How does a protein grip a surface on which greasy and charged side chains lie next to each other? Covering hydrophobic groups pays, but stripping water from a polar group costs energy unless it finds a new partner. The site considered here, a helix with its neighbouring strands and loops, poses that problem on holo-[acyl-carrier-protein] synthase from Clostridia. The binder is a nanobody.

Target: MIKGLGCDVCAISRMQKALEDSRFTDRFFTEYERGYIGARKNAAQTAAGIFAAKEAFVKALGTGFGPLGTRDIGIRHNEKGAPYYETTEKMLSAMAEAGAIRALLSVSHDGDTAMAVCILDDGA

Starting nanobody: QVQLQESGGGLVQAGGSLRLSCAASGSLLSDDIFTWYRQAPGKQREWVATMFKGDRTKYASSVEGRFTLSRDNAKNTVYLQMNSLKPEDTAVYYCNLLRDREPYWGQGTQVTVSS

Structure prediction before any mutation:
Amino acid sequence: MIKGLGCDVCAISRMQKALEDSRFTDRFFTEYERGYIGARKNAAQTAAGIFAAKEAFVKALGTGFGPLGTRDIGIRHNEKGAPYYETTEKMLSAMAEAGAIRALLSVSHDGDTAMAVCILDDGA
Amino acid sequence: QVQLQESGGGLVQAGGSLRLSCAASGSLLSDDIFTWYRQAPGKQREWVATMFKGDRTKYASSVEGRFTLSRDNAKNTVYLQMNSLKPEDTAVYYCNLLRDREPYWGQGTQVTVSS
């Protein structure tokens, strides 16, 4: 059963400006994510997708960031470049209270917009 | 890959106890996450309890203080000790293993609590 759904959009041009501020990037992204973004040819697009994915997750929970900080929600990419949540214990605890066992992620972009969708489900 | 089999369900009077077992077909890994769910007839499946890595546990408020998770790595088994059972605990209990982001389910075991 689906236990939560969230989506978010992020302007890539806005993210490009935000990436110039190391205080923002240090506060928002994990060390792994900063390295990954820095290695990308299209860093702003990648960062906007990661930003949207974190927002989509907390929207799916219905809590916003308070209980979870932005760096508590990790985004990784598989061998084919597809994004997924690196589900930490903090994330799993919050998900379990909502009755969810896994979080699914999809990220897409077109023009100046990155979009992420998060589905929380119980795996049934 | 991994197969799970629940056992230990049955009929018990209110106030009684049961111990459910979830036996895995292979070794339990340190990063495995085990979750018990239950489903009563005509209701949605509900979360009961989760064992995270490092054997940290969390319980639904309806069962906290009455149910206890444990594991036995030598037997590749996770247990749910259920005490002070109530008729409201009547359900099919399902064990779930989350490994490398993939969920594995058992077939379920029936628990019936009579008044």

All structures and binding outcomes here are computed predictions, and none comes from an experiment. Residues are numbered sequentially along each chain, not by an antibody scheme. Each trial makes one substitution in the working design, the best nanobody so far, which to begin with is the starting sequence.

Does the Thr35Asp variant bind the target more tightly than the working design?

Prediction: No, binding is weaker. Thr35, in the binder's CDR1, only grazes target Ile101, and with aspartate the model finds no reliable pose. A carboxylate beside a hydrocarbon side chain probably loses water without gaining a partner.

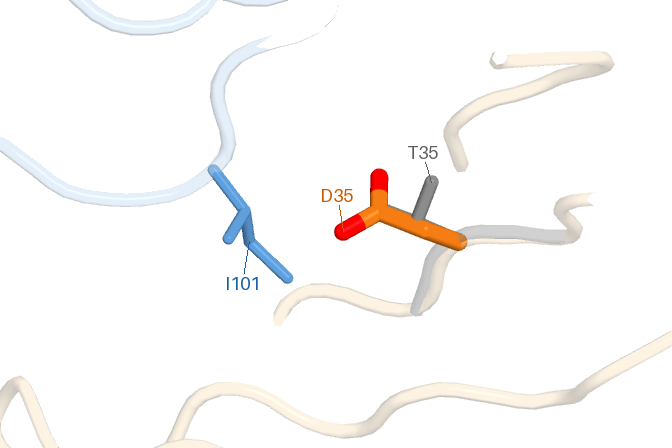
Thr35Asp near target Ile101, with the variant laid onto the earlier design's pose, the old side chain gray, the new one orange and target residues blue. Here and below, any dashes link polar atoms that lie close in one sampled model; the text counts only contacts that most of the models share.

How does Arg56Leu rate as a change to binding?

Prediction: Harmful, most likely. The binder's Arg56, in CDR2, forms a salt bridge with Glu89 on the target helix. Leucine has no charge to offer that acid, which may be why the variant cannot be placed with confidence.

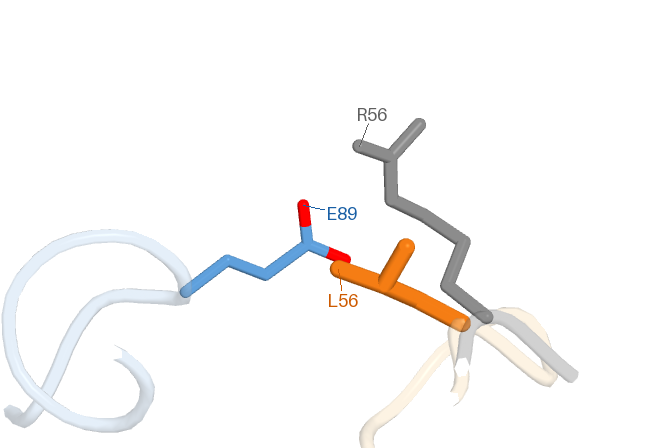
Arg56Leu beside target Glu89.

Would the Pro103Arg variant bind more weakly than the working design, or more strongly?

Prediction: More weakly, most likely. Pro103, in the binder's CDR3, rests against target Arg102 and Gly123, whereas the arginine variant has no dependable pose. Removing the ring may loosen the loop, and a positive charge near target Arg102 could add repulsion.

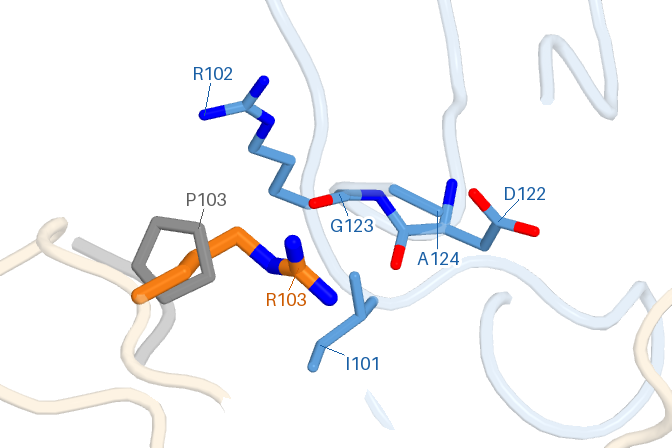
Pro103Arg laid onto the earlier design's pose, with target Ile101, Arg102, Asp122, Gly123 and Ala124.

What should we expect from Thr35Leu?

Prediction: Much stronger binding, probably. The binder's threonine brushes target Ile101, and the leucine brushes target Ala96 instead. Binder Trp105 gains packing on target Ile101 but gives up its packing and backbone hydrogen bond with target Gly123, while binder Phe52 loses contact with target Ser93.

These exchanges do not by themselves explain so large a gain. Taken with the aspartate result, they suggest that position 35 faces a hydrophobic patch and suits a nonpolar side chain. Leu35 enters the working design.

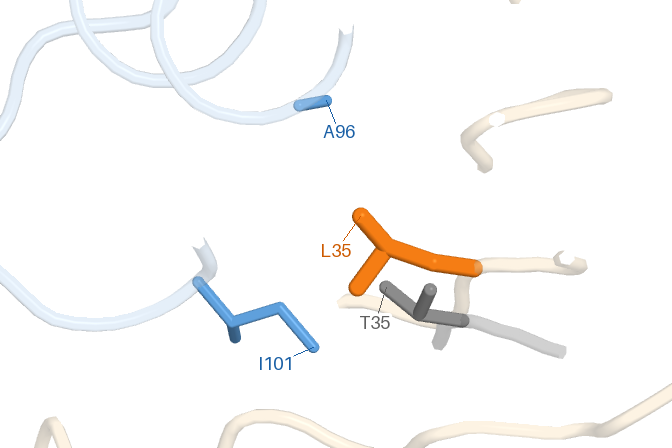
Thr35Leu with target Ala96 and Ile101.

Suppose Pro103Asn is introduced. Does the nanobody become a poorer binder?

Prediction: Yes, a far poorer one. In the working design, Pro103 now lies against target Ile101 as well as Arg102 and Gly123, and asparagine leaves no convincing pose. Since a neutral replacement also fares badly, repulsion cannot be the whole story here. The ring's rigidity and nonpolar surface are the likelier common factor.

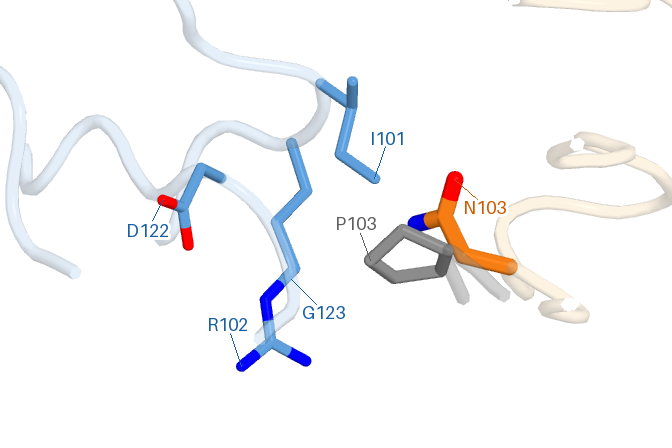
Pro103Asn with target Ile101, Arg102, Asp122 and Gly123.

Does Leu98Phe tighten binding relative to the working design?

Prediction: No, binding is much weaker. Leu98, in the binder's CDR3, sits against target Ile101. Phenylalanine is also hydrophobic, yet the model cannot settle on a complex, perhaps because a broad, rigid ring does not fit where an aliphatic chain does.

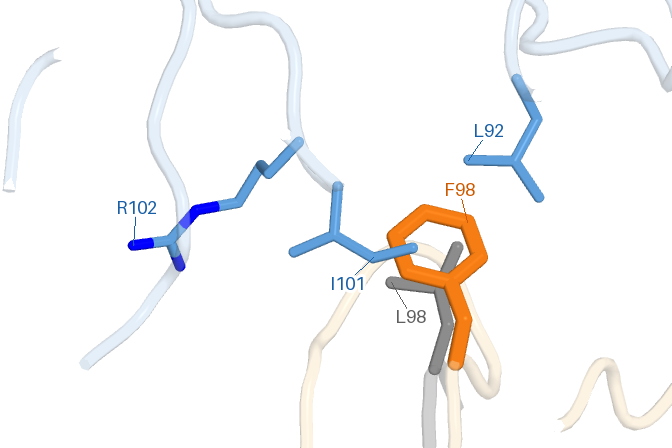
Leu98Phe with target Leu92, Ile101 and Arg102.

How should Leu98Arg be rated?

Prediction: Highly beneficial, most likely. The binder's leucine packs only on target Ile101. Arginine keeps that contact, adds packing on target Thr87 and Leu92, and forms hydrogen bonds to Thr87 and the backbone of Ile101. Elsewhere, binder Tyr37 gains a hydrogen bond to the backbone of target Ala96, and binder Pro103 loses its contact with target Gly123.

Arginine seems to meet both demands of this spot: its slender stem can lie along hydrophobic side chains while its tip reaches polar partners. The working design now carries Leu35 and Arg98.

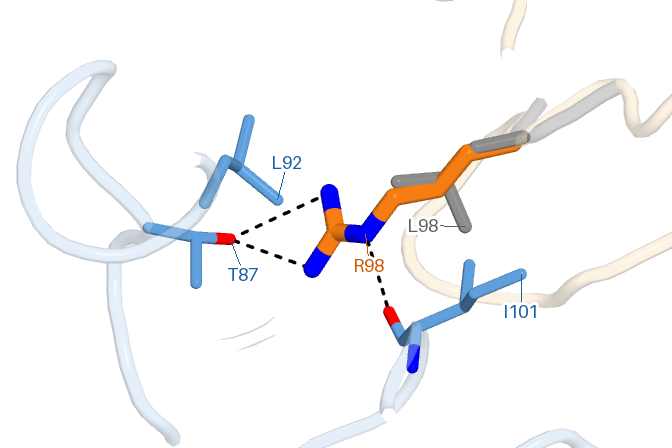
Leu98Arg with target Thr87, Leu92 and Ile101.

Would Asn96Lys weaken binding or strengthen it?

Prediction: Weaken it greatly, most likely. Asn96, in the binder's CDR3, packs against target Ile101, and the lysine variant yields no trustworthy pose. A longer side chain ending in a charge is plausibly hard to accommodate next to that isoleucine.

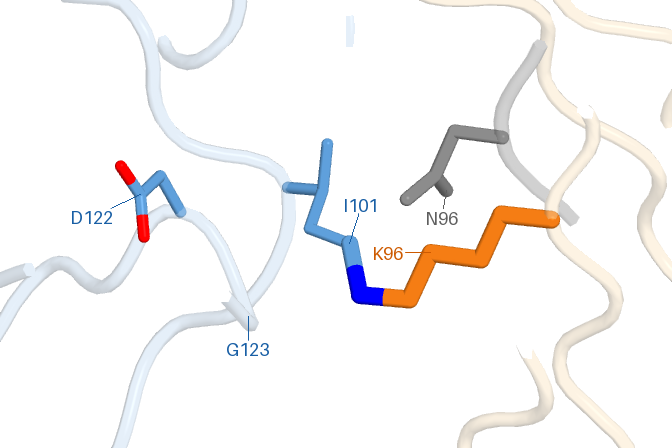
Asn96Lys with target Ile101, Asp122 and Gly123.

What is to be expected if Arg98Gln is applied?

Prediction: Much weaker binding, probably. The binder's Arg98 touches target Thr87, Leu92 and Ile101, but with glutamine no clear binding mode emerges. An amide can donate hydrogen bonds, though this shorter, neutral side chain may be unable to reach both target Thr87 and the Ile101 backbone.

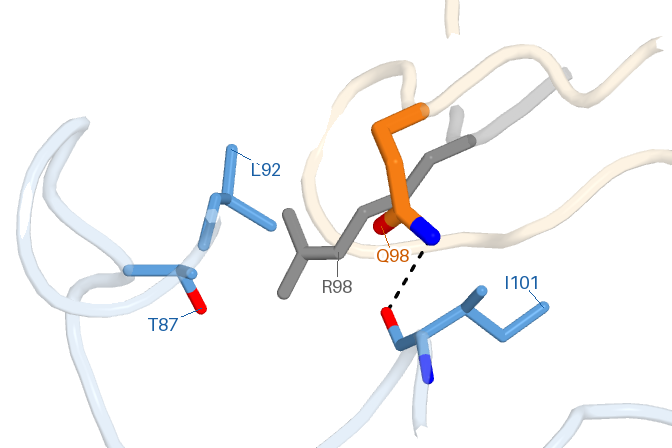
Arg98Gln with target Thr87, Leu92 and Ile101.

With Arg98Val in place, would the nanobody bind less well?

Prediction: Yes, far less well. The arginine's hydrogen bonds and broad packing give way to a complex too uncertain to interpret. Valine is short and branched, with no side-chain donor, so it presumably supplies neither the reach nor the polar contacts.

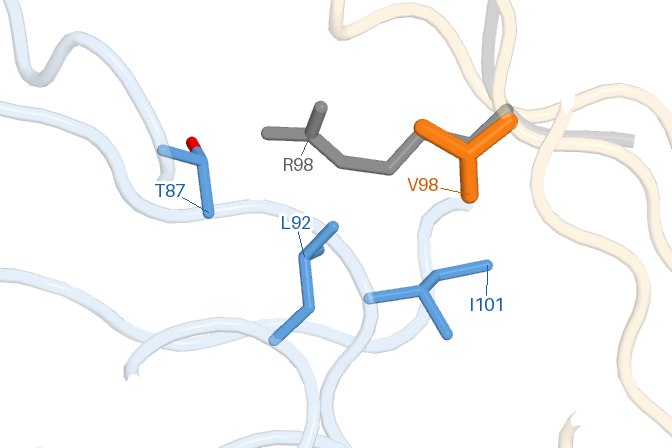
Arg98Val with target Thr87, Leu92 and Ile101.

Does the Thr50Ile variant hold the target more tightly than the working design?

Prediction: No, binding is essentially unchanged. Thr50, in the binder's CDR2, just reaches target Ala96, and isoleucine makes an equally faint contact with target Leu92. Both side chains branch at the beta carbon, and trading one marginal contact for another apparently gains nothing. The working design keeps Thr50.

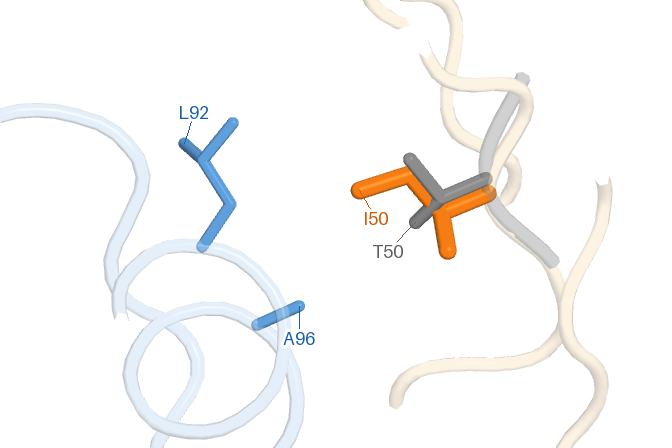
Thr50Ile with target Leu92 and Ala96.

How does Thr50Asn rate for binding?

Prediction: Very harmful, most likely. With asparagine in place of the binder's threonine, the model has no firm placement for the nanobody. Losing a light touch on target Ala96 hardly accounts for that. Because isoleucine is tolerated, the position may need beta branching, or may disfavor an amide near the helix's nonpolar face.

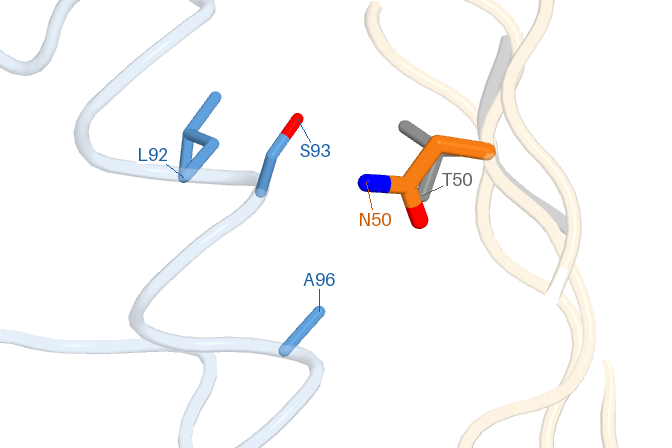
Thr50Asn with target Leu92, Ser93 and Ala96.

Is binding weaker or stronger with Phe52Trp?

Prediction: Much weaker, most likely. Phe52, in the binder's CDR2, lies against Glu89 and Leu92 of the target helix. The tryptophan variant lacks a reliable pose, which suggests that its double ring is too large for the space.

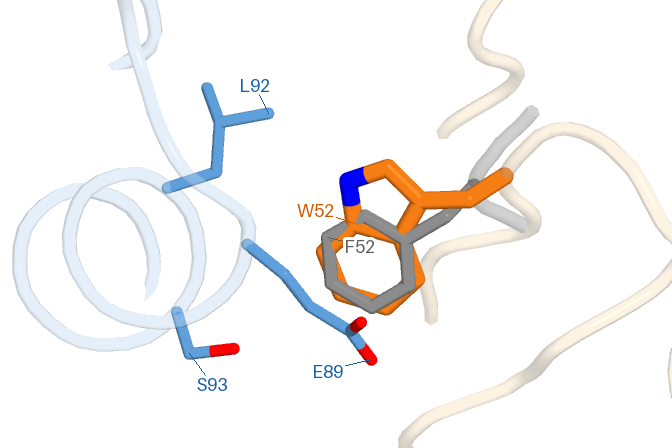
Phe52Trp with target Glu89, Leu92 and Ser93.

What would you expect of Arg98Met?

Prediction: Expect much weaker binding. Methionine resembles the flexible stem of the binder's arginine but cannot donate its hydrogen bonds to target Thr87 and the Ile101 backbone, and the pose becomes uncertain. Alongside glutamine and valine, this implies that the advantage of Arg98 comes from length and a hydrogen-bonding tip together.

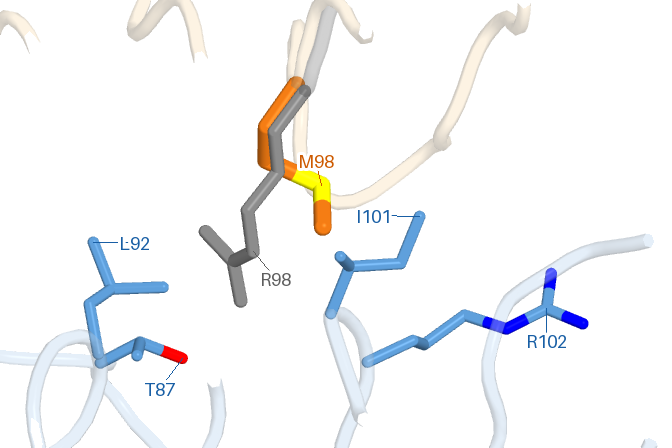
Arg98Met with target Thr87, Leu92, Ile101 and Arg102.

Suppose the working design carries Arg56Tyr. Is it a poorer binder?

Prediction: Yes, a much poorer one. The binder's Arg56 pairs with target Glu89, while the tyrosine variant cannot be positioned convincingly. A hydroxyl could in principle hydrogen bond to the acid, but tyrosine, like leucine, is uncharged. Both results point to the salt bridge as the likely requirement.

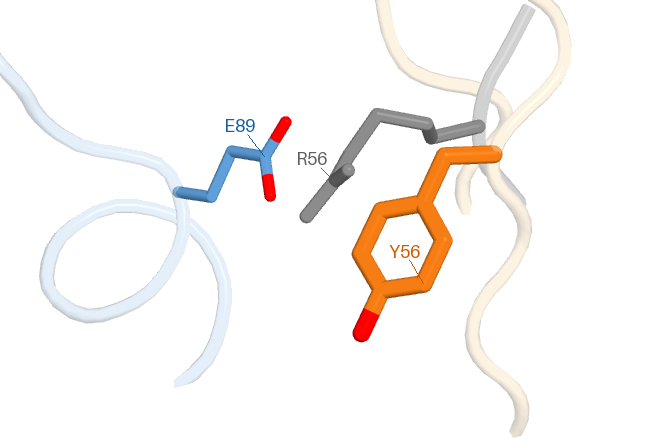
Arg56Tyr beside target Glu89.

Does Lys58Gln give tighter binding than the working design?

Prediction: No, binding is far weaker. Lys58, in the binder's CDR2, leans on target Ser93, and glutamine produces no dependable complex. That contact alone says little about so large a loss. One possibility is that the lysine's charge complements Glu97 on the same target helix.

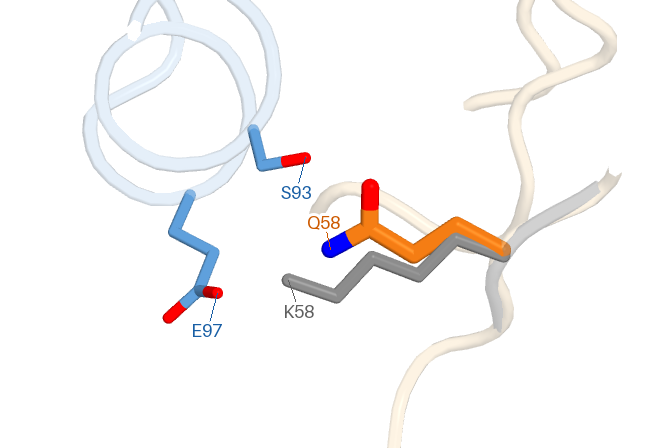
Lys58Gln laid onto the earlier design's pose, with target Ser93 and Glu97.

How would you rate Arg101Ile in the binder?

Prediction: Very harmful, most likely. This CDR3 arginine packs on Tyr84, in a target strand, and with isoleucine the model loses confidence in the pose. Arginine's long chain and flat, charged tip can lie along an aromatic ring in a way that a short, branched side chain probably cannot.

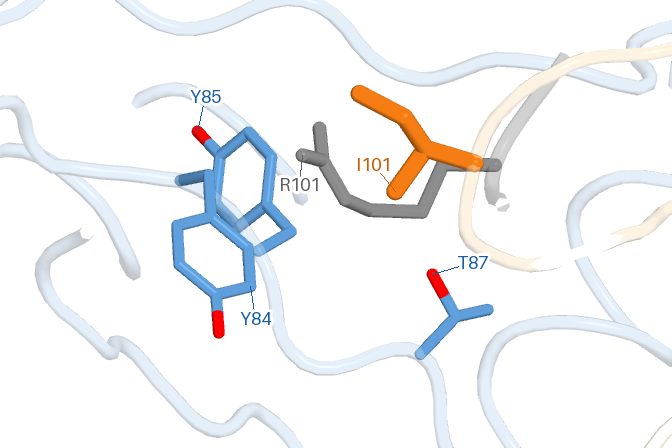
Binder Arg101Ile with target Tyr84, Tyr85 and Thr87.

Would the Phe52Tyr variant bind more weakly or more strongly?

Prediction: More weakly, most likely. The binder's tyrosine packs on target Glu89 and Leu92 just as phenylalanine does, so the contacts do not explain the decline. The added hydroxyl may be crowded or short of a partner. With tryptophan also disfavored, the plain phenyl ring appears the best fit of the three.

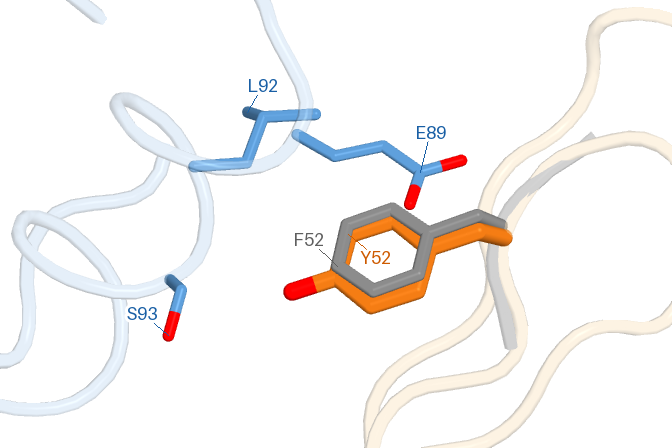
Phe52Tyr with target Glu89, Leu92 and Ser93.

What should we expect from Asn96Pro?

Prediction: Stronger binding, probably. Proline at binder position 96 packs on target Ile101, as asparagine does, and binder Leu35 now packs on that isoleucine too. A compact, nonpolar ring plausibly suits this neighbour better than an amide or a lysine does, and it may also steady the base of CDR3. Pro96 joins the working design.

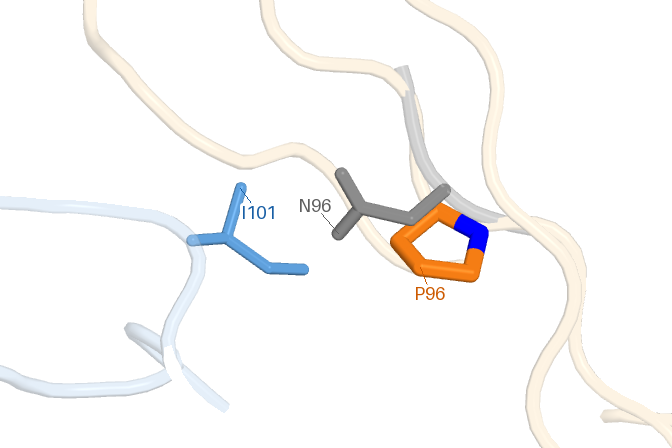
Asn96Pro beside target Ile101.

The best design overall is therefore Thr35Leu + Asn96Pro + Leu98Arg. It is predicted to bind far better than the starting nanobody, and its interface is modelled with confidence.

Final nanobody: QVQLQESGGGLVQAGGSLRLSCAASGSLLSDDIFLWYRQAPGKQREWVATMFKGDRTKYASSVEGRFTLSRDNAKNTVYLQMNSLKPEDTAVYYCPLRRDREPYWGQGTQVTVSS

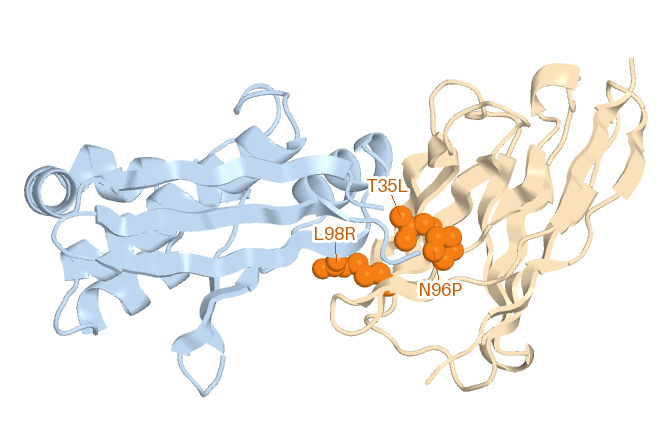
The final complex, with the target pale blue, the binder pale orange and side chains that differ from the start shown as orange spheres.

What, then, does this target want from a binder? The predictions favor close, largely nonpolar cover for target Ile101, supplied by binder Leu35, Tyr37, Pro96, Pro103, Trp105 and the stem of Arg98. At binder position 98 they favor arginine over every alternative tried, apparently because it combines packing with hydrogen bonds to target Thr87 and the Ile101 backbone.

Along the target helix, the favored arrangement puts binder Ile33 and Phe52 on Leu92, binder Trp47 on Ala96 and Glu97, and binder Tyr37 in a hydrogen bond with the Ala96 backbone. Binder position 50 accepts either beta-branched residue tested. Around this core, binder Arg101 lies on target Tyr84, and binder Arg56 and Lys58 form salt bridges with target Glu89 and Glu97 in the final model. Binder Arg45 and Glu102 also pair with target Asp122 and Arg102, respectively, though no trial tests their value.

The predictions disfavor charge at binder positions 35 and 96, an aromatic ring at 98, an amide at 50, rings bulkier than phenylalanine at 52, replacing Pro103 with a polar residue, and removing the positive side chains at 56, 58, 98 or 101.